Researcher: The binder covers a mostly greasy strand face of the target, edged by a proline-containing loop on one side and charged helical residues on the other. The target is a PepSY domain-containing protein from Dehalococcoidia, and the stretch shown may be one domain of it.
Target sequence: MATAYDMGQEVLIKTVSEKGLSVREAAIRPYSGHTGMISDYHWIEPPSGQIFYLYTVRIGDTSKEIVLYEDEIEAVY
Starting binder, 83 residues: NKLVLSDEEIQARAAAFMKKYYKRIEGLAEEASSRREFLRNVMDLIFDVESSILERKSVPKLMAVVVEAAEKVYDEVQRRLAQ

Computed backbone of the complex, before any changes:
């Protein structure tokens, strides 16, 4: 499948659920509701063809970058 | 300062990950409701274990190798459960 987001696209980081946070979810929770810009992407295609897109997102006007799943971000109008 | 891995180092680290977390991965395969859920949970485990150690670009490369191996474990577990 084609990627849902383009390089340089502004995205909103979705709110992390309150329930049982993993270490990773706790690490991304501070950025919930923040915007960022797609600065890189990677895809993972296991032999079964279950494609996963991972996006590097630069947060706001900072130099901080985090890696997020496609379903952890959404487009900004 | 986080590690950046060569392709050879990625392969070696993926093999070590599979050996260390084999039982955990089997459990994830038994509990998952779908192949996609299983693979997502394996990738989350990689994030939890490796994201503080590896440079962010090395993590997806490691994931690609690990999920290939993990999918074989999933297939074996699913075959076993279907009997």
What does each part of that surface offer?

Modeller: On the target, H42, I44, F52, L54, V67 and Y69 form the strand face, with D40 and E65 adding negative charge. P46, P47, S48, Q50 and I51 form the loop; V23, R24, E25, D71 and E72 are the helical residues. The binder meets all this with its helices 2 and 3. Both the structures and the binding effects here are computed, not measured, so whether any design really binds is unknown.

Researcher: Start with F47M/E68K. In helix 2, F47 lies against the target's R24, V67 and Y69; in helix 3, E68 rests on the target's P47. Does F47M/E68K disrupt the binder's association with the target?

Modeller: No, association is predicted to be essentially unaffected, so the starting design remains the running best. M47 keeps R24 and Y69 but loses V67, while K68 stays on P47. Elsewhere, the binder's D44 gains a salt bridge with the target's R24. The likely reason is that methionine is still greasy enough for this spot, though the pair doesn't separate the two effects.

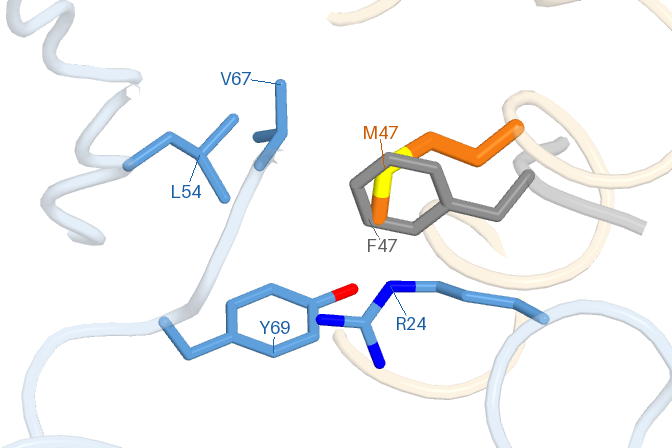
Close-up of F47M, old side chain gray and new one orange, with the target's R24, L54, V67 and Y69 in blue. Dashes in these pictures mark polar contacts in a single prediction; a bond that most other predictions lack is treated as absent in the text.

Researcher: Next is M43L/F47M, again from the starting design. M43, also in helix 2, sits against the target's F52 and Y69, and F47 has the contacts just described. What is the expected binding outcome of M43L/F47M?

Modeller: Probably improved binding, by a plain margin. Both substitutions carry forward into the running best. L43 keeps F52 and Y69, M47 keeps R24 and Y69, and the binder's M63 now also reaches the target's L54. Leucine and methionine both suit a greasy surface, but the contacts barely change and don't really explain the gain. Nor can it be credited to either substitution alone.

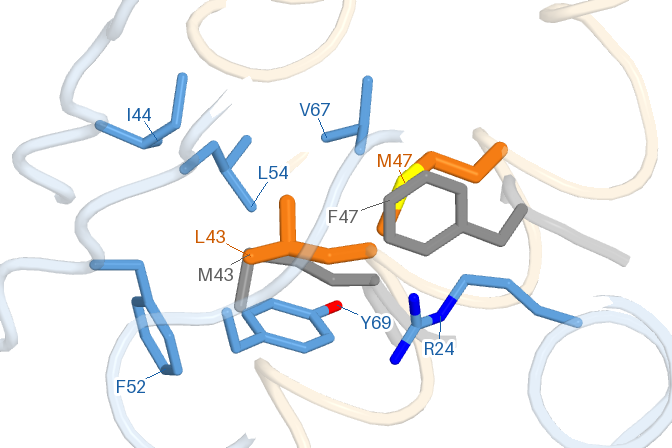
Close-up of F47M and M43L beside the target's R24, I44, F52, L54, V67 and Y69.

Researcher: On that background I have L43A/E71R. L43 covers the target's F52 and Y69. E71, in helix 3, touches the target's P46 and S48, and its side chain hydrogen-bonds to S48's side chain and backbone. I am working through a panel of designs and would really appreciate your view: does L43A/E71R make the binder stick better to the target?

Modeller: No, it is predicted to make binding much worse, and the running best stands. The model can't place either new residue reliably, so there are no new contacts to read. Alanine offers far less greasy surface than leucine, and arginine reverses glutamate's charge; either change could plausibly hurt, and the pair doesn't say which matters more.

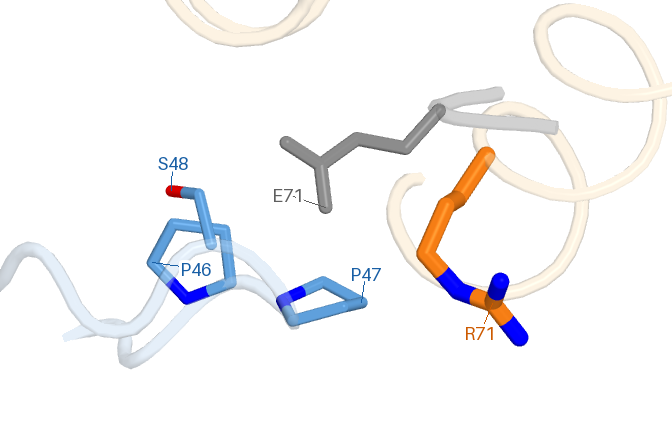
Close-up of E71R near the target's P46, P47 and S48.

Researcher: Now R36L/P60L. R36, in helix 2, lies against the target's F52 and hydrogen-bonds through its side chain to Q50 and to the backbone of I51. P60, in helix 3, touches the target's H42. Does R36L/P60L disrupt the binder's association with the target?

Modeller: Yes, association is predicted to be disrupted, plainly though not drastically. The running best is unchanged. L36 rests on Q50 and F52 but loses both hydrogen bonds, and L60 still touches H42. Leucine's side chain can't hydrogen-bond, which probably accounts for some of the loss, although P60L may contribute too.

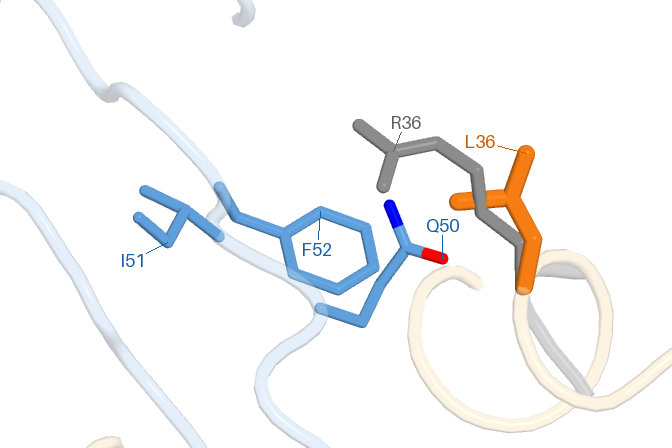
Close-up of R36L beside the target's Q50, I51 and F52.

Researcher: M47W is a single substitution. In the running best, M47 touches the target's R24 and Y69. What is the expected binding outcome of M47W?

Modeller: Probably diminished binding, so M47 stays. W47 touches R24 and V67 but no longer Y69, while the binder's L43 picks up the target's I44. Tryptophan is greasy but much larger than methionine, so the likely problem is its bulk.

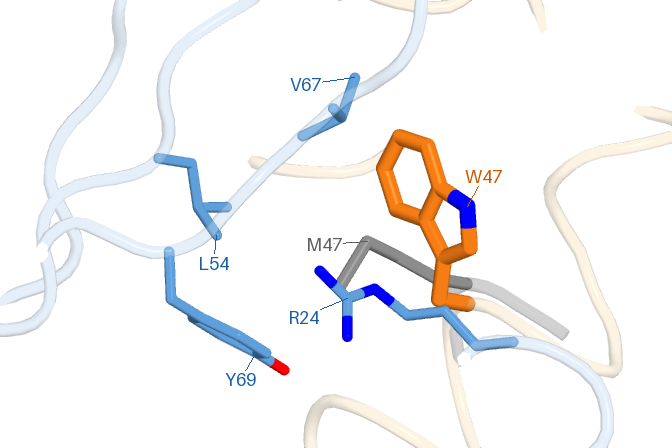
Close-up of M47W with the target's R24, L54, V67 and Y69.

Researcher: Then K57V/E71D, both in helix 3. K57 only just reaches the target's D40 and H42, while E71 holds S48 by its hydrogen bonds and rests on P46. I am still working through the panel and would value your view: does K57V/E71D make the binder stick better?

Modeller: No, it is predicted to make binding worse, and neither substitution is kept. V57 has no lasting contact with the target. D71 keeps both hydrogen bonds to S48 but touches P47 instead of P46, and the binder's L39 loses the target's Q50. Aspartate has the same charge as glutamate on a shorter side chain, which may fit less well, but the lost lysine charge near D40 could matter too.

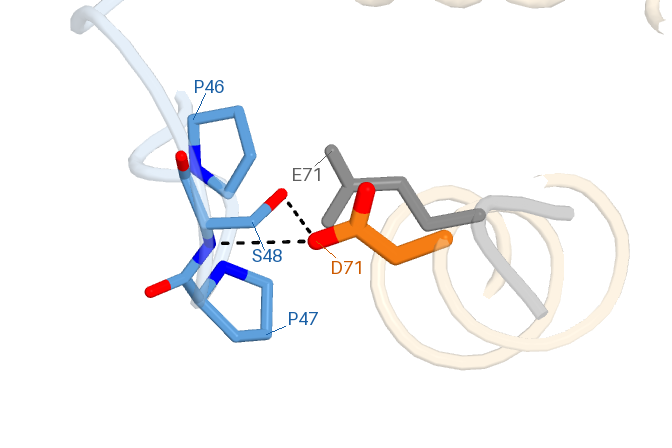
Close-up of E71D against the target's P46, P47 and S48.

Researcher: R36Q/R40M changes two arginines in helix 2. R36 has the Q50, I51 and F52 contacts described earlier. R40 lies on the target's Y69, hydrogen-bonds to it through its own backbone, and forms salt bridges with D71 and E72, though the target's like-charged R24 is close by. Does R36Q/R40M disrupt the binder's association with the target?

Modeller: Yes, association is predicted to be severely disrupted, and both arginines stay. Neither Q36 nor M40 has a trustworthy position in the model. The variant gives up two positive charges, one of them paired with target acids, which is a likely cause. How the damage divides between the two positions can't be told from this variant.

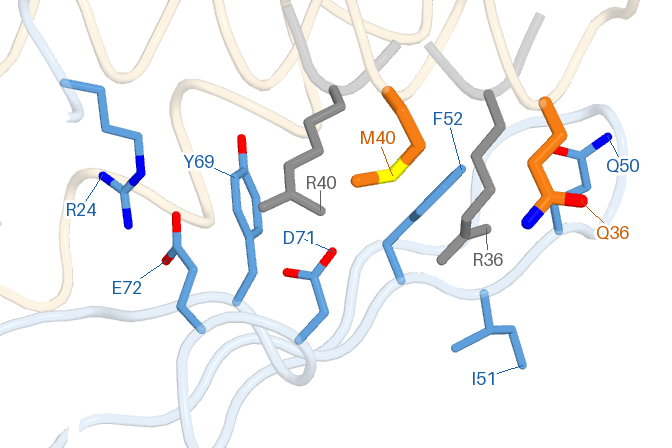
Close-up of R40M and R36Q among the target's R24, Q50, I51, F52, Y69, D71 and E72.

Researcher: E71I tests helix 3's glutamate alone, the one that hydrogen-bonds to the target's S48 and touches P46. What is the expected binding outcome of E71I?

Modeller: Probably diminished binding, so E71 is retained. I71 rests on the target's P47 and has neither P46 nor S48. The binder's R35 now hydrogen-bonds to S48, yet that doesn't appear to make up the difference. Isoleucine's side chain can't form hydrogen bonds, which is the likely reason.

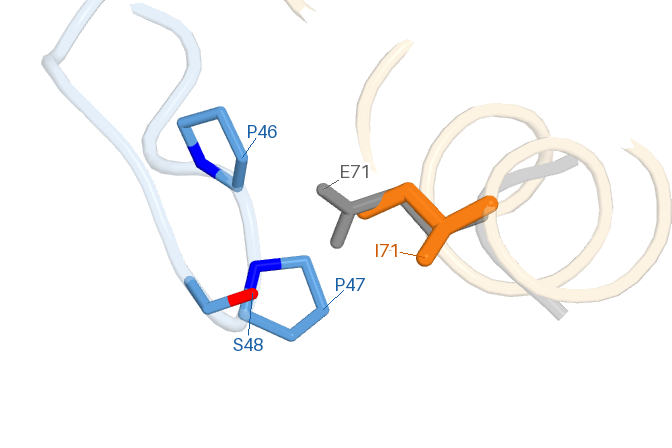
Close-up of E71I by the target's P46, P47 and S48.

Researcher: P60Y is also in helix 3. P60 touches only the target's H42. For the panel, I would appreciate your view here too: does P60Y make the binder stick better to the target?

Modeller: Yes, it is predicted to improve binding plainly, and it joins M43L/F47M in the running best. Y60 lies against both H42 and L54. Elsewhere, the binder's R56 gains a hydrogen bond to the target's T56, and V67 gains contact with I44. Tyrosine probably helps by offering a larger, aromatic surface than proline.

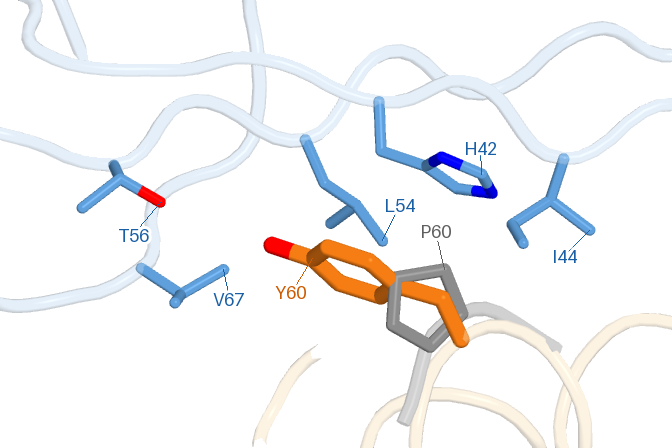
Close-up of P60Y with the target's H42, I44, L54, T56 and V67.

Researcher: On the new background, E71M returns to the glutamate that holds the target's S48 and touches P46. Does E71M disrupt the binder's association with the target?

Modeller: Yes, association is predicted to be disrupted, and E71 stays. M71 touches the target's P47 but not P46 or S48. The binder's R40 gains F52 and its M47 gains V67, without rescuing the variant. As with isoleucine, the likely cost is the hydrogen bonding that a greasy side chain can't supply.

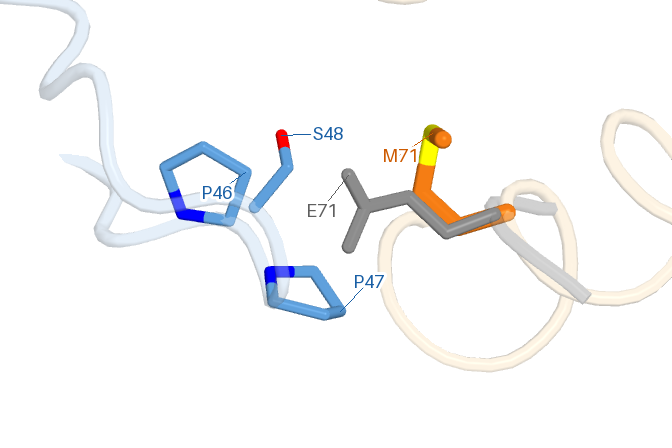
Close-up of E71M facing the target's P46, P47 and S48.

Researcher: R36L/V67A spans both helices. R36 hydrogen-bonds to the target's Q50 and the backbone of I51 and lies on F52; V67, in helix 3, rests on the target's I44 and P46. What is the expected binding outcome of R36L/V67A?

Modeller: Probably much diminished binding, leaving the running best as it is. L36 keeps Q50 and F52 without the hydrogen bonds, A67 makes only slight contact with P46, and the binder's L39 lets go of P46 and Q50. Lost polar contacts and a smaller side chain probably both play a part, but this pair can't apportion the blame.

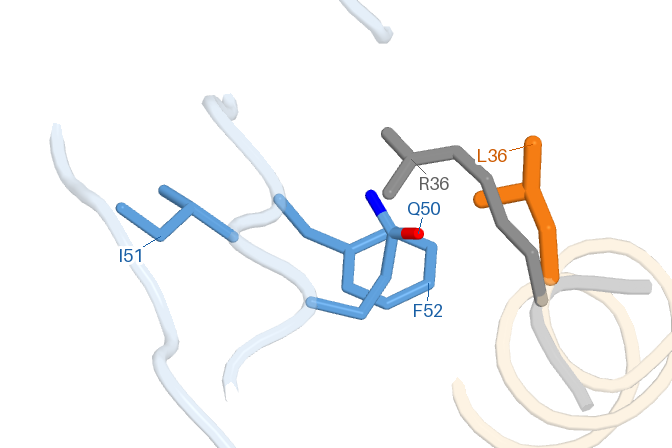
Close-up of R36L beside the target's Q50, I51 and F52.

Researcher: M47S makes that helix 2 position small and polar. M47 touches the target's R24 and Y69. Again for the panel, does M47S make the binder stick better to the target?

Modeller: No, it is predicted to make binding worse, and M47 is kept. S47 only grazes R24 and misses Y69. Contacts also thin out elsewhere: the binder's M63 loses L54, V67 loses I44 and E71 loses P46. Serine is probably too small and too polar to replace methionine's greasy contact.

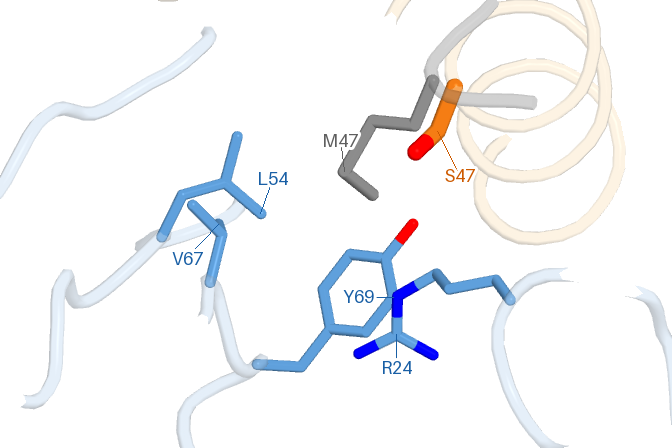
Close-up of M47S near the target's R24, L54, V67 and Y69.

Researcher: L39Y/A64W adds two aromatics. L39, in helix 2, lies on the target's P46, Q50 and F52; A64, in helix 3, makes only light contact with I44. Does L39Y/A64W disrupt the binder's association with the target?

Modeller: No, association is predicted to be about the same, so neither substitution is adopted. Y39 keeps P46 and F52 but not Q50. W64 touches the target's W43, I44 and E45 and hydrogen-bonds to H42 and to the backbone of W43. Meanwhile, the binder's R36 loses its hydrogen bond to Q50 and V67 loses I44. Perhaps the large new side chain's gains are offset by these losses.

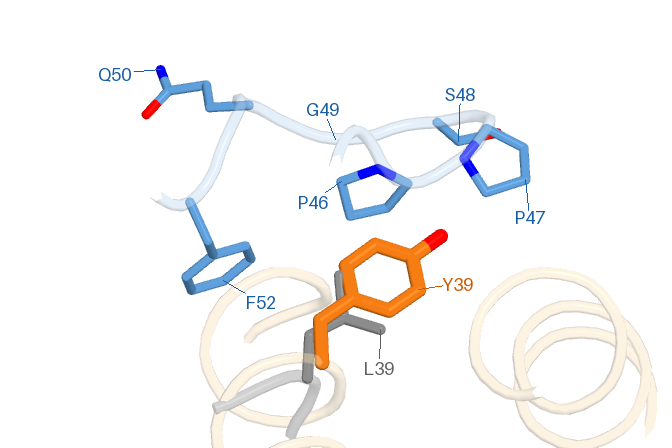
Close-up of L39Y with the target's P46, P47, S48, G49, Q50 and F52.

Researcher: V67L is a single, modest enlargement in helix 3. V67 rests on the target's I44 and P46. What is the expected binding outcome of V67L?

Modeller: Probably unchanged binding, and V67 remains. L67 keeps P46 but loses I44, and the binder's L39 also loses P46. Leucine is as greasy as valine and only slightly larger, which may be why the position tolerates it.

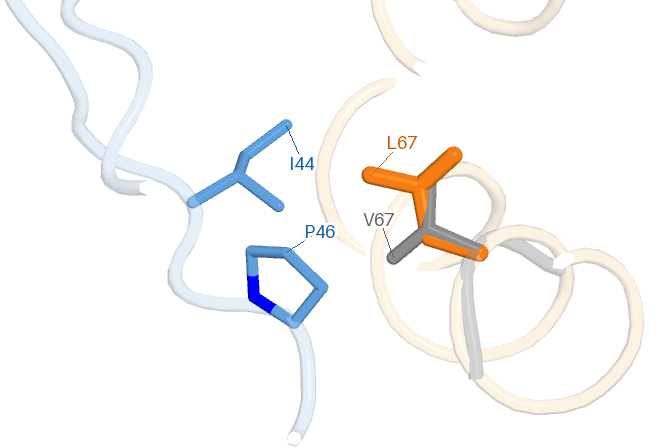
Close-up of V67L against the target's I44 and P46.

Researcher: R40M appears alone this time. R40 forms salt bridges with the target's D71 and E72 and contacts Y69, including through a backbone hydrogen bond. One more view for the panel, please: does R40M make the binder stick better?

Modeller: No, it is predicted to make binding far worse, and R40 stays. M40 rests on the target's F52 and Y69, but the salt bridges and the backbone hydrogen bond are gone. The binder's R36 also loses its hydrogen bonds to Q50 and I51. Methionine carries no charge to pair with D71 and E72, the likely main cost. This shows that losing R40 is enough for a large predicted drop, without R36Q.

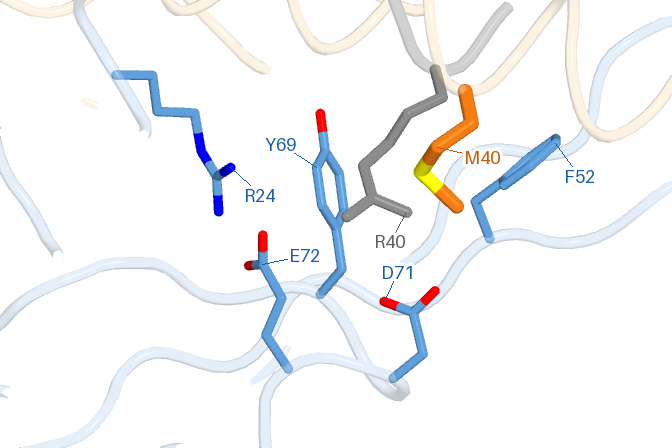
Close-up of R40M with the target's R24, F52, Y69, D71 and E72.

Researcher: L43K/R56K puts a lysine in each helix. L43 lies on the target's F52 and Y69. R56, in helix 3, touches T56 and V67, hydrogen-bonds to T56 and forms salt bridges with D40 and E65. Does L43K/R56K disrupt the binder's association with the target?

Modeller: Yes, association is predicted to be strongly disrupted, and the running best holds. The model gives no dependable position for either lysine. A charged side chain is a poor match for the greasy surface under L43, so L43K is a plausible culprit. R56K keeps its positive charge, but its share can't be excluded.

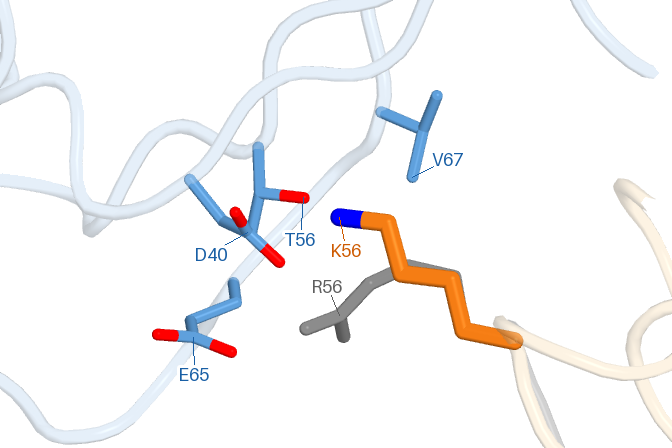
Close-up of R56K, laid onto the earlier design's pose, with the target's D40, T56, E65 and V67.

Researcher: Which design stands as the overall best?

Modeller: The one carrying M43L/F47M/P60Y, which is predicted to bind far better than the starting design.
Final binder: NKLVLSDEEIQARAAAFMKKYYKRIEGLAEEASSRREFLRNVLDLIMDVESSILERKSVYKLMAVVVEAAEKVYDEVQRRLAQ

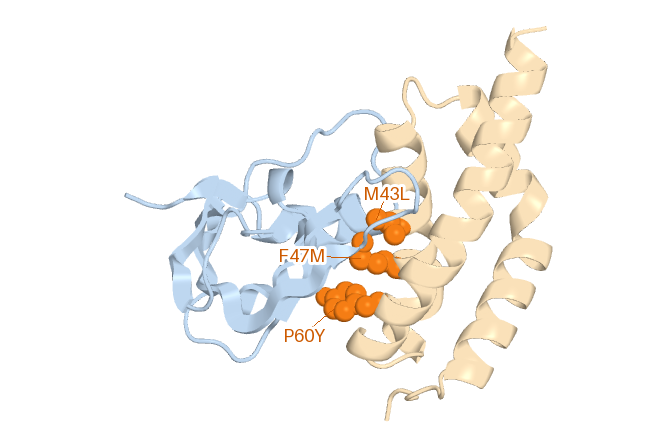
The whole final complex, target pale blue and binder pale orange, with the side chains that differ from the start as orange spheres.

Researcher: So what does this target want from a binder?

Modeller: The predictions favor a positive charge at 40, facing the target's D71 and E72; this is the clearest lesson, since R40M alone is costly. At 71 they favor glutamate, whose side chain hydrogen-bonds to S48. Isoleucine and methionine each do worse there alone, while aspartate and arginine fare badly only in pairs.

On the strand face, they favor a greasy, mid-sized side chain at 47: tryptophan and serine both do worse. Leucine looks suitable at 43, while alanine and lysine there belong to variants that drop sharply, each with a second substitution. At 60, tyrosine beats proline by covering H42 and L54. At 67, valine and leucine are about equal; alanine is doubtful, having been tried only alongside R36L.

Keeping R36 looks prudent, since every variant that replaces it does worse, but always with a partner substitution. R56 sits well between D40 and E65, though its own weight isn't isolated. D44 and D48 contact the target's helical edge and are never varied, so their importance is open. What the predictions advise against is trading a charged or hydrogen-bonding side chain for a greasy one at 40 or 71, and putting something very small or very bulky at 47.